The binder, a nanobody, covers a patch of helix and neighbouring strand on a DUF4283 domain-containing protein from Chenopodium quinoa. The helix offers acidic and hydrophobic side chains, and the strand offers a backbone edge that pairs with the binder's CDR2.

Target sequence: MVFKQTPMWVRLLDVPLKKRSLEVMYDVGEFLGGFIEADESDPLGWRDSLRIKILVDINKPLRRGLFLAMGKNQSRWVDINYERLADF

Starting binder: QVQLVESGGGLVQAGGSLRLSCAASGSTISNYVMGWYRQAPGKQRDFLAVISSSGVIQYADSVKGRFTISRDNAKNTAYLQMNSLKVEDTAVYYCAAYRSRSGRDAYWGQGTQVTVSS

Predicted structure:
Amino acid sequence: MVFKQTPMWVRLLDVPLKKRSLEVMYDVGEFLGGFIEADESDPLGWRDSLRIKILVDINKPLRRGLFLAMGKNQSRWVDINYERLADF
Amino acid sequence: QVQLVESGGGLVQAGGSLRLSCAASGSTISNYVMGWYRQAPGKQRDFLAVISSSGVIQYADSVKGRFTISRDNAKNTAYLQMNSLKVEDTAVYYCAAYRSRSGRDAYWGQGTQVTVSS
Repeated sequence: MVFKQTPMWVRLLDVPLKKRSLEVMYDVGEFLGGFIEADESDPLGWRDSLRIKILVDINKPLRRGLFLAMGKNQSRWVDINYERLADF
Repeated sequence: QVQLVESGGGLVQAGGSLRLSCAASGSTISNYVMGWYRQAPGKQRDFLAVISSSGVIQYADSVKGRFTISRDNAKNTAYLQMNSLKVEDTAVYYCAAYRSRSGRDAYWGQGTQVTVSS
């Protein structure tokens, strides 16, 4: 069976507290292939990472990060770590 | 419906900088993903950068580190700061506004010419 897209949990590293929102998580998920859900166990918590479930096209290279606007024409790089099914 | 008008293009020497503006009317851009593209003669339109309504940004690898996309929702305007310009950056630059990342429902400006001389 060949699937072009698969749900996958990913972690967004070092997102600043003021940018930890459902809007940011949704937009990241949509840029990565499709937002499914945010992890409700620590939704905007004190940990270093946000965790979201997205649709990933397994036939395309995985995006390792993206920029987040911080105002005054400044941006911050956010790393993306992918949780693979084998790592569960 | 949103209407987009680009400005800030022109002639610049290699190594120079330009700031492009994309003024929107008819609707607030606060609900749109804003993007910048360019097209050189005889080439297909190239993606440069997008910024979501919440500030999530992607760049094409070819411009990462040299170009900066931003938006000012209070002025209903998106920007592209272009630094370290090269002759290869010569093109017509287009602003786009999306409700869908596929681009099917995109609104486009008419473009502004950027010419980089050596």

Every structure and binding effect here is computed, not measured. Numbering runs sequentially along each chain, without an antibody scheme. Substitutions are always in the binder, and each mutant is compared with the baseline, the best design so far.

In CDR2, Ser52 hydrogen-bonds to target Asp27 and lies against Phe31. True or false: Ser52Phe would boost affinity?

Result: False; predicted affinity falls sharply. No reliable binding pose emerges, probably because the ring crowds the site and cannot hydrogen-bond.

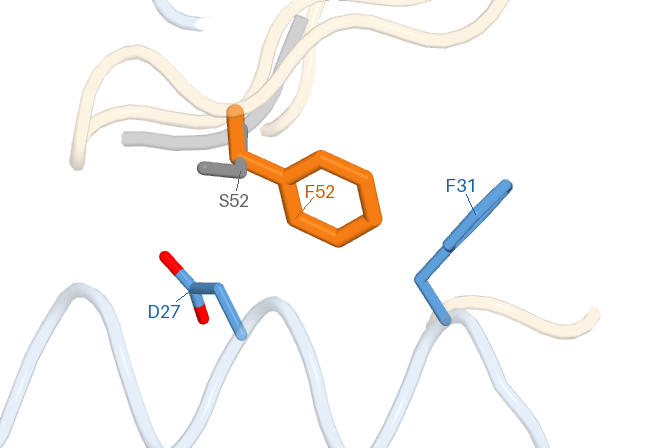
Ser52Phe beside target Asp27 and Phe31, with the old side chain gray, the new one orange and target residues blue. Only one of the repeated predictions is pictured each time, with dashes for its possible hydrogen bonds; the text counts only contacts that most of the models share.

Val56 in CDR2 nestles among target Val24, Asp27, Val28, Phe31 and Leu66, while Arg101 in CDR3 forms a salt bridge with Asp27 and touches Glu30 and Phe31. Would Val56Leu/Arg101Met hurt the binder's grip?

Result: Yes, modelled binding weakens greatly, and the placement becomes uncertain. Crowding at 56 or the lost salt bridge could be responsible.

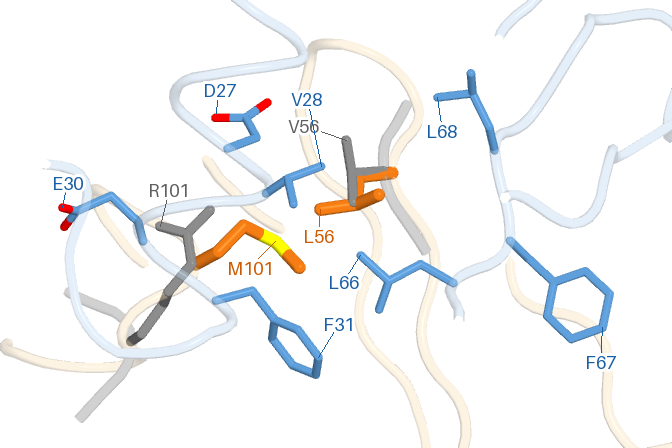
Val56Leu/Arg101Met with target Asp27, Val28, Glu30, Phe31 and Leu66.

Further along CDR2, Gln58 rests on target Phe31 and Arg63, and Tyr59 on Phe67. Is binding worse or better with Gln58Ile/Tyr59Ile?

Result: Far better, by prediction, and this becomes the baseline. Both positions keep their partners, Ile58 adds target Leu66, and Val56 now reaches Leu68. Isoleucine suits strands and greasy surfaces, which may explain the pair's gain.

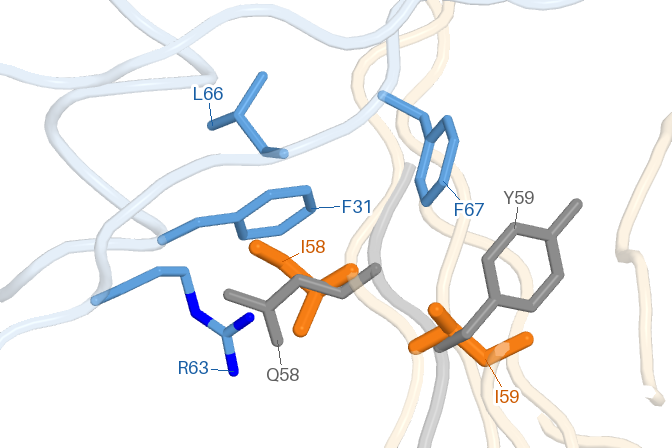
Gln58Ile/Tyr59Ile with target Phe31, Arg63, Leu66 and Phe67.

Val50 in CDR2 touches target Phe31, and Ile59 touches Phe67. Is it true that Val50Phe/Ile59Phe would leave binding unaffected?

Result: No, computed binding drops steeply. Both contacts persist, and Phe59 adds a backbone hydrogen bond to target Arg63, so the contacts do not explain the loss.

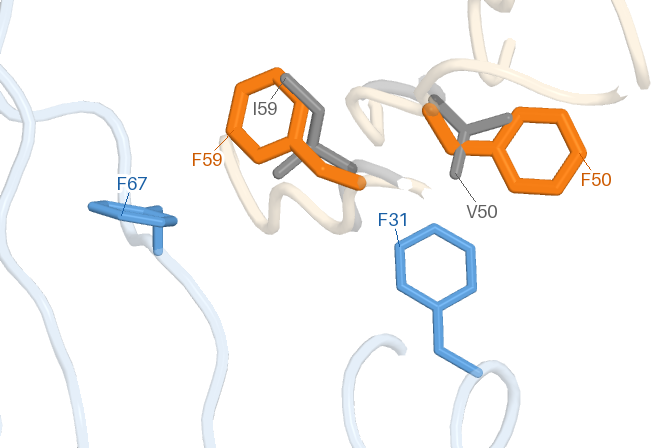
Val50Phe/Ile59Phe with target Phe31 and Phe67.

Ser54 in CDR2 hydrogen-bonds to target Asp27, bonds through backbone to Lys19, and touches Glu23 and Val24. Gly55 pairs backbone to backbone with target Ala69. Does Ser54Ile/Gly55Asn hurt binding?

Result: Yes, badly, in the prediction. No convincing complex forms, perhaps because this turn needs its hydroxyl and has little spare room.

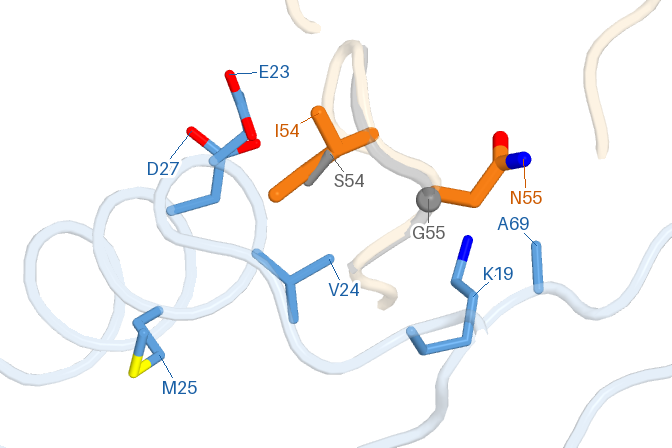
Ser54Ile/Gly55Asn overlaid on the baseline pose, with target Lys19, Glu23, Val24, Asp27 and Ala69.

Ser53 in CDR2 only grazes target Asp27. True or false: Ser53Tyr would boost affinity?

Result: False; expected affinity is much lower. Tyrosine also just brushes Asp27, leaving the cause unclear.

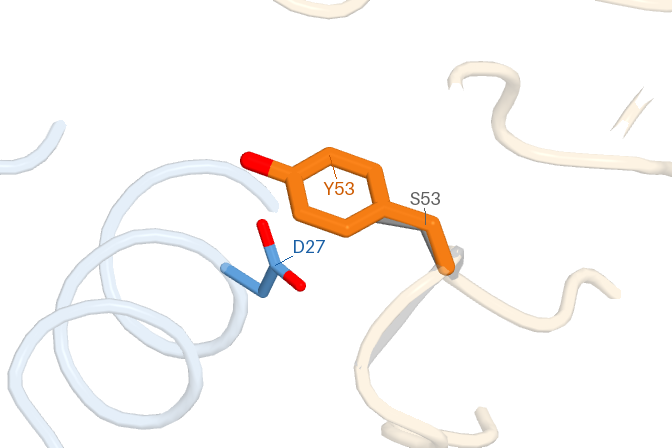
Ser53Tyr near target Asp27.

Ser52 bonds to target Asp27 beside Phe31, and Ile58 covers Phe31, Arg63 and Leu66. Would Ser52Asp/Ile58Gly hurt the binder's grip?

Result: Yes, the predicted grip is far weaker, with no dependable pose. Aspartate probably repels Asp27, and glycine gives up hydrophobic packing.

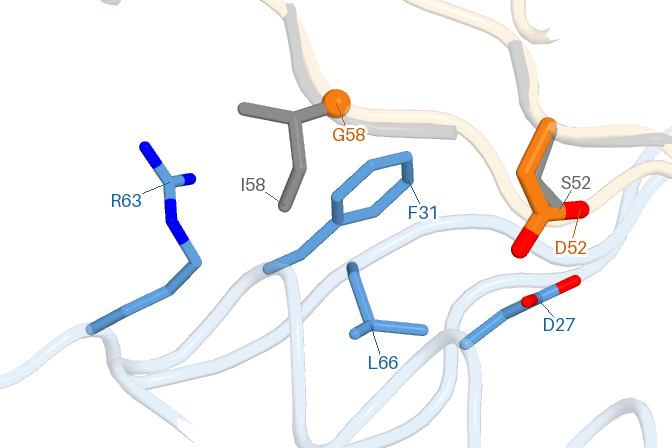
Ser52Asp/Ile58Gly overlaid on the baseline pose, with target Asp27, Phe31, Arg63 and Leu66.

Val56 sits among target Val24, Asp27, Val28, Phe31, Leu66 and Leu68. Is binding worse or better with Val56Ile?

Result: Much worse, as modelled, and the binder has no settled position. One extra carbon appears to overfill this pocket.

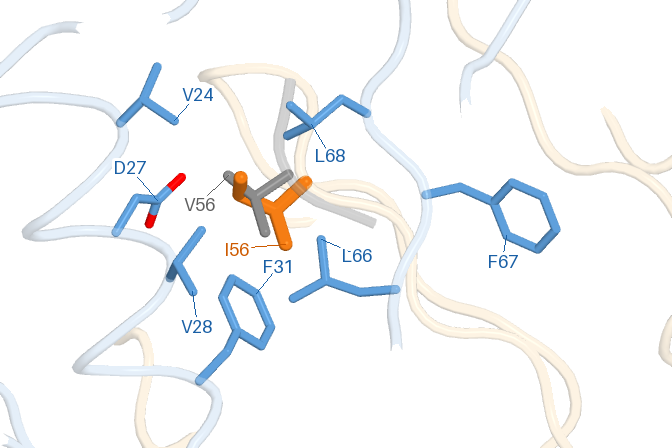
Val56Ile among target Val24, Asp27, Val28, Phe31, Leu66 and Leu68.

In CDR3, Tyr98 makes no lasting target contact, while Arg101 forms its salt bridge with Asp27 and touches Glu30. Is it true that Tyr98Asn/Arg101Tyr would leave binding unaffected?

Result: No, predicted binding rises, and both substitutions join the baseline. Tyr101 hydrogen-bonds to target Asp27 and lies across Asp27, Glu30 and Phe31, while Asn98 stays out of steady contact. The ring's packing may help, though neither substitution is tested alone.

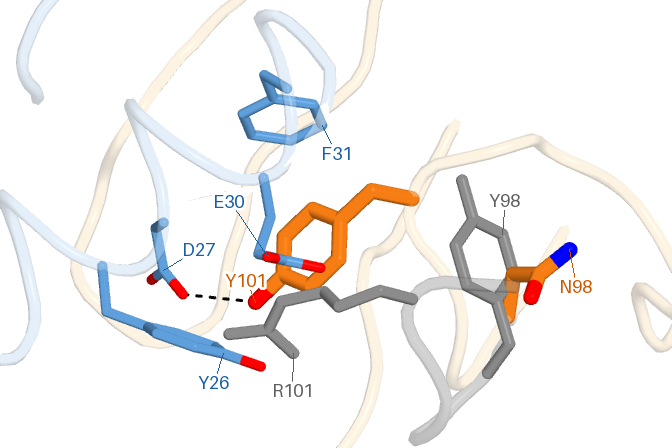
Tyr98Asn/Arg101Tyr with target Tyr26, Asp27, Glu30 and Phe31.

Beside Val56 in its pocket, Ile57 pairs its backbone with target Phe67 and rests on Phe67 and Ala69. Does Val56Ile/Ile57Thr hurt binding?

Result: Yes, computed binding suffers heavily and the pose is doubtful. Val56Ile does this alone, so threonine's effect is unknown.

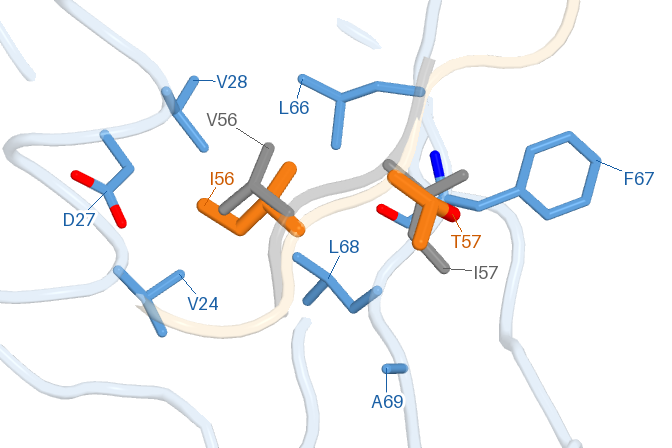
Val56Ile/Ile57Thr overlaid on the baseline pose, with target Val24, Val28, Leu66, Phe67 and Ala69.

Ser54 hydrogen-bonds to target Lys19 and Asp27, against Glu23 and Val24. True or false: Ser54Leu would boost affinity?

Result: False; modelled affinity plunges, with no trustworthy placement. Leucine lacks the hydroxyl and is probably too bulky for this polar spot.

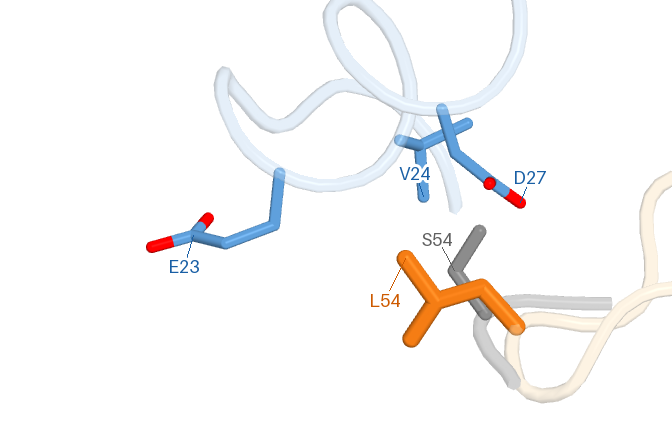
Ser54Leu with target Glu23, Val24 and Asp27.

Gly55 shares a backbone hydrogen bond with target Ala69. Would Gly55Val hurt the binder's grip?

Result: Yes, a far weaker grip is predicted, without a clear pose. The turn may need glycine's small size or its unusual backbone freedom.

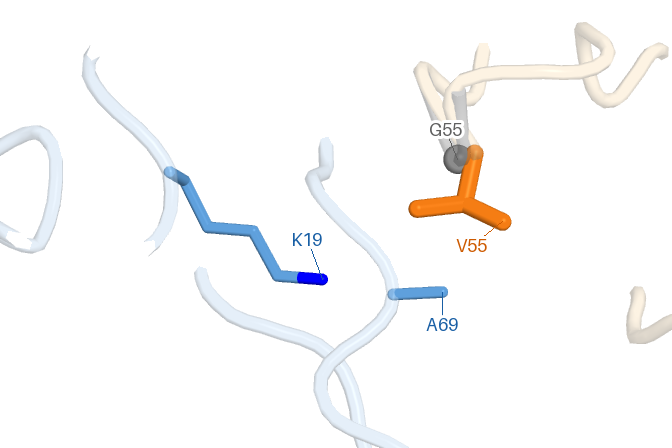
Gly55Val with target Lys19 and Ala69.

Ile59 leans on target Phe67. Is binding worse or better with Ile59Val?

Result: Neither; predicted binding is about the same, and the baseline keeps isoleucine. Valine still reaches Phe67, suggesting that the extra carbon contributes little.

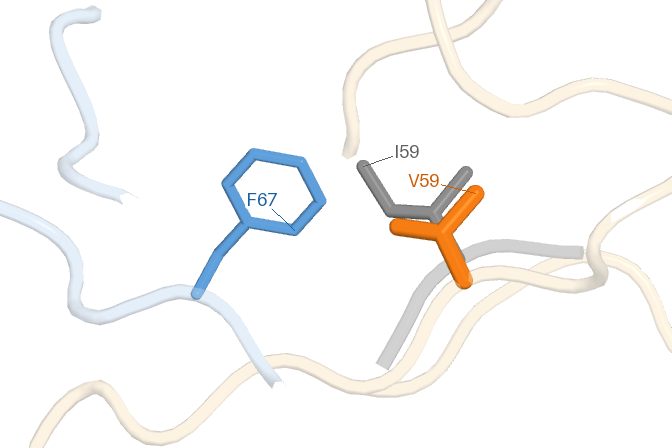
Ile59Val beside target Phe67.

Val56 fills the space between the target's helix and strand, touching Val24, Val28, Phe31 and Leu68 among others. Is it true that Val56Leu would leave binding unaffected?

Result: No, expected binding drops greatly, and no firm pose remains. Leucine presumably fits poorly, and could alone account for the earlier Val56Leu/Arg101Met loss.

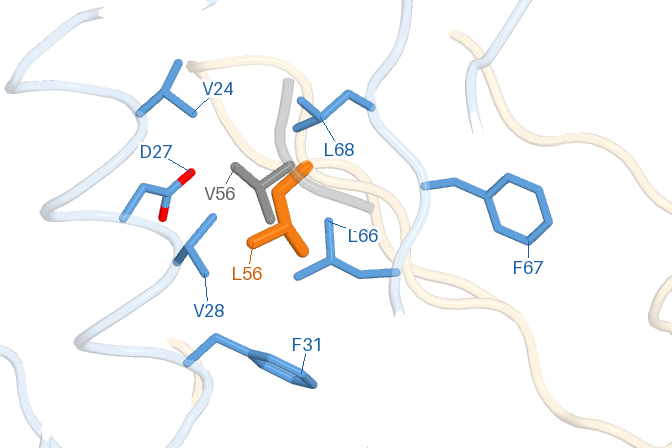
Val56Leu among target Val24, Asp27, Val28, Phe31, Leu66 and Leu68.

Val56 occupies that same pocket, and Tyr101 bonds to target Asp27 while covering Glu30 and Phe31. Does Val56Ser/Tyr101Arg hurt binding?

Result: Yes, severely, by computation, and the arrangement is unreliable. Arginine is compatible with binding in earlier models, so suspicion falls on serine, which is small and polar for a greasy pocket.

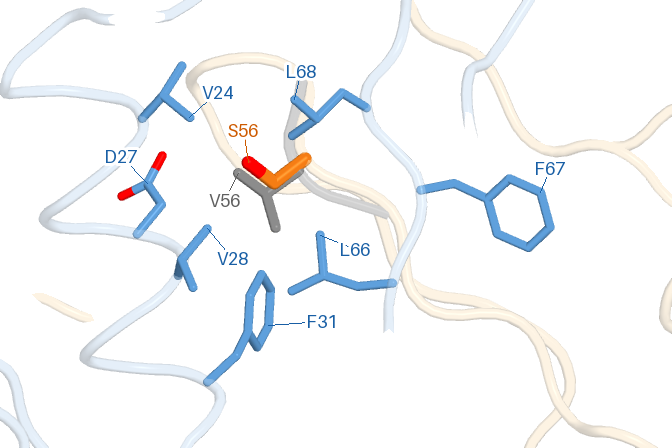
Val56Ser overlaid on the baseline pose, with target Val24, Val28, Phe31, Leu66 and Leu68.

Ser54 bonds to target Lys19 and Asp27, and Val56 packs against Val24, Val28 and their neighbours. True or false: Ser54Asn/Val56Ser would boost affinity?

Result: False; predicted affinity is far lower, with no credible complex. Asparagine may be too large, or serine may leave the pocket underfilled.

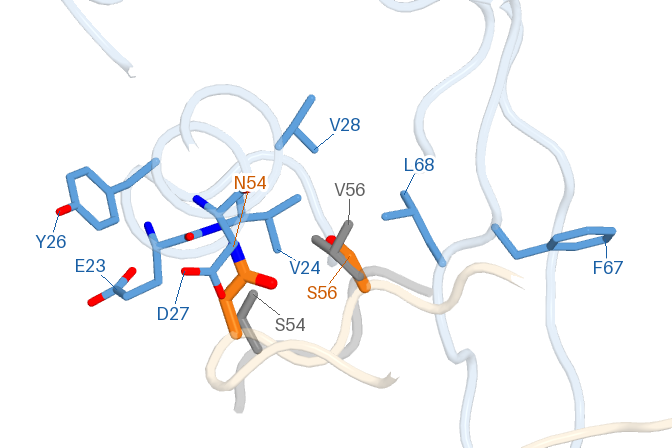
Ser54Asn/Val56Ser overlaid on the baseline pose, with target Glu23, Val24, Asp27, Val28 and Leu68.

Asp105 in CDR3 has no consistent contact with the target. Would Asp105Pro hurt the binder's grip?

Result: No, it improves the modelled grip and enters the baseline. Pro105 makes no steady contact either, but Tyr101 now touches target Tyr26. Proline may stiffen the loop, or removing a negative charge may suit the acidic helix.

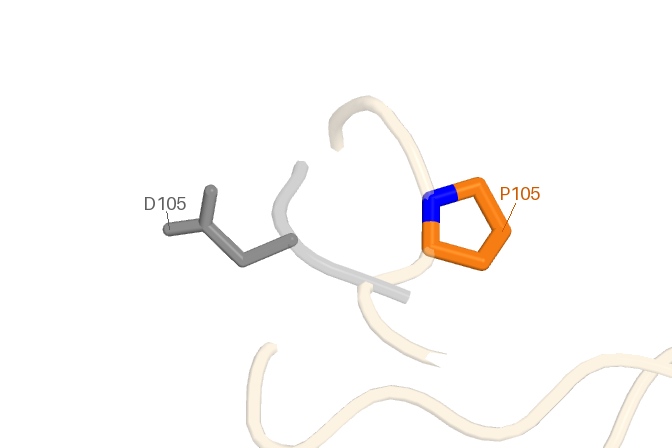
Asp105Pro with the old binder overlaid on the new pose and no target residue near enough to draw.

Val50 touches target Phe31, and Ile58 spans Phe31, Arg63 and Leu66. Is binding worse or better with Val50Phe/Ile58Trp?

Result: Far worse, in the prediction. Phe50 only skims target Phe31 and Trp58 loses Leu66, although binder Lys64 gains target Trp77. The rings may be too large to seat well. Both Val50Phe mutants fare badly, but neither isolates it.

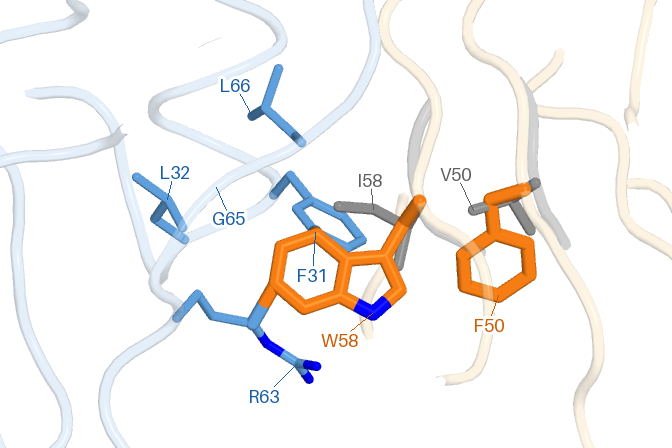
Val50Phe/Ile58Trp with target Phe31, Leu32, Arg63, Gly65 and Leu66.

The best design carries Gln58Ile/Tyr59Ile/Tyr98Asn/Arg101Tyr/Asp105Pro. It is predicted to bind far better than the starting nanobody, with a confidently modelled interface.

Final binder: QVQLVESGGGLVQAGGSLRLSCAASGSTISNYVMGWYRQAPGKQRDFLAVISSSGVIIIADSVKGRFTISRDNAKNTAYLQMNSLKVEDTAVYYCAANRSYSGRPAYWGQGTQVTVSS

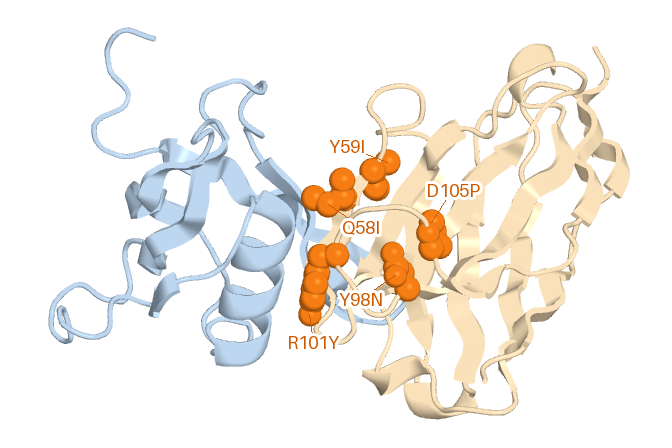
The final complex, with the target pale blue, the binder pale orange and the substituted side chains as orange spheres.

The predictions favor a binder whose CDR2 fits closely between the target's helix and strand. Small hydroxyl side chains, Ser52 and Ser54, hydrogen-bond to target Asp27, while Gly55 and Ile57 pair their backbones with target Ala69 and Phe67. Position 56 appears to need valine for the pocket lined by target Val24, Val28, Phe31, Leu66 and Leu68.

Around this core, the models favor branched hydrophobic side chains: Val50 and Ile58 on target Phe31, and isoleucine or valine at 59 on Phe67. In CDR3, the preferred combination has Tyr101 lying along the helix, with Asn98 and Pro105 away from the contact surface.

The predictions argue against extra bulk at positions 52 through 56, where even a single added carbon can be costly. On less direct evidence from paired substitutions, they also disfavor large rings at 50 and 58, a negative charge facing target Asp27, and shrinking the hydrophobic side chains at 56 or 58.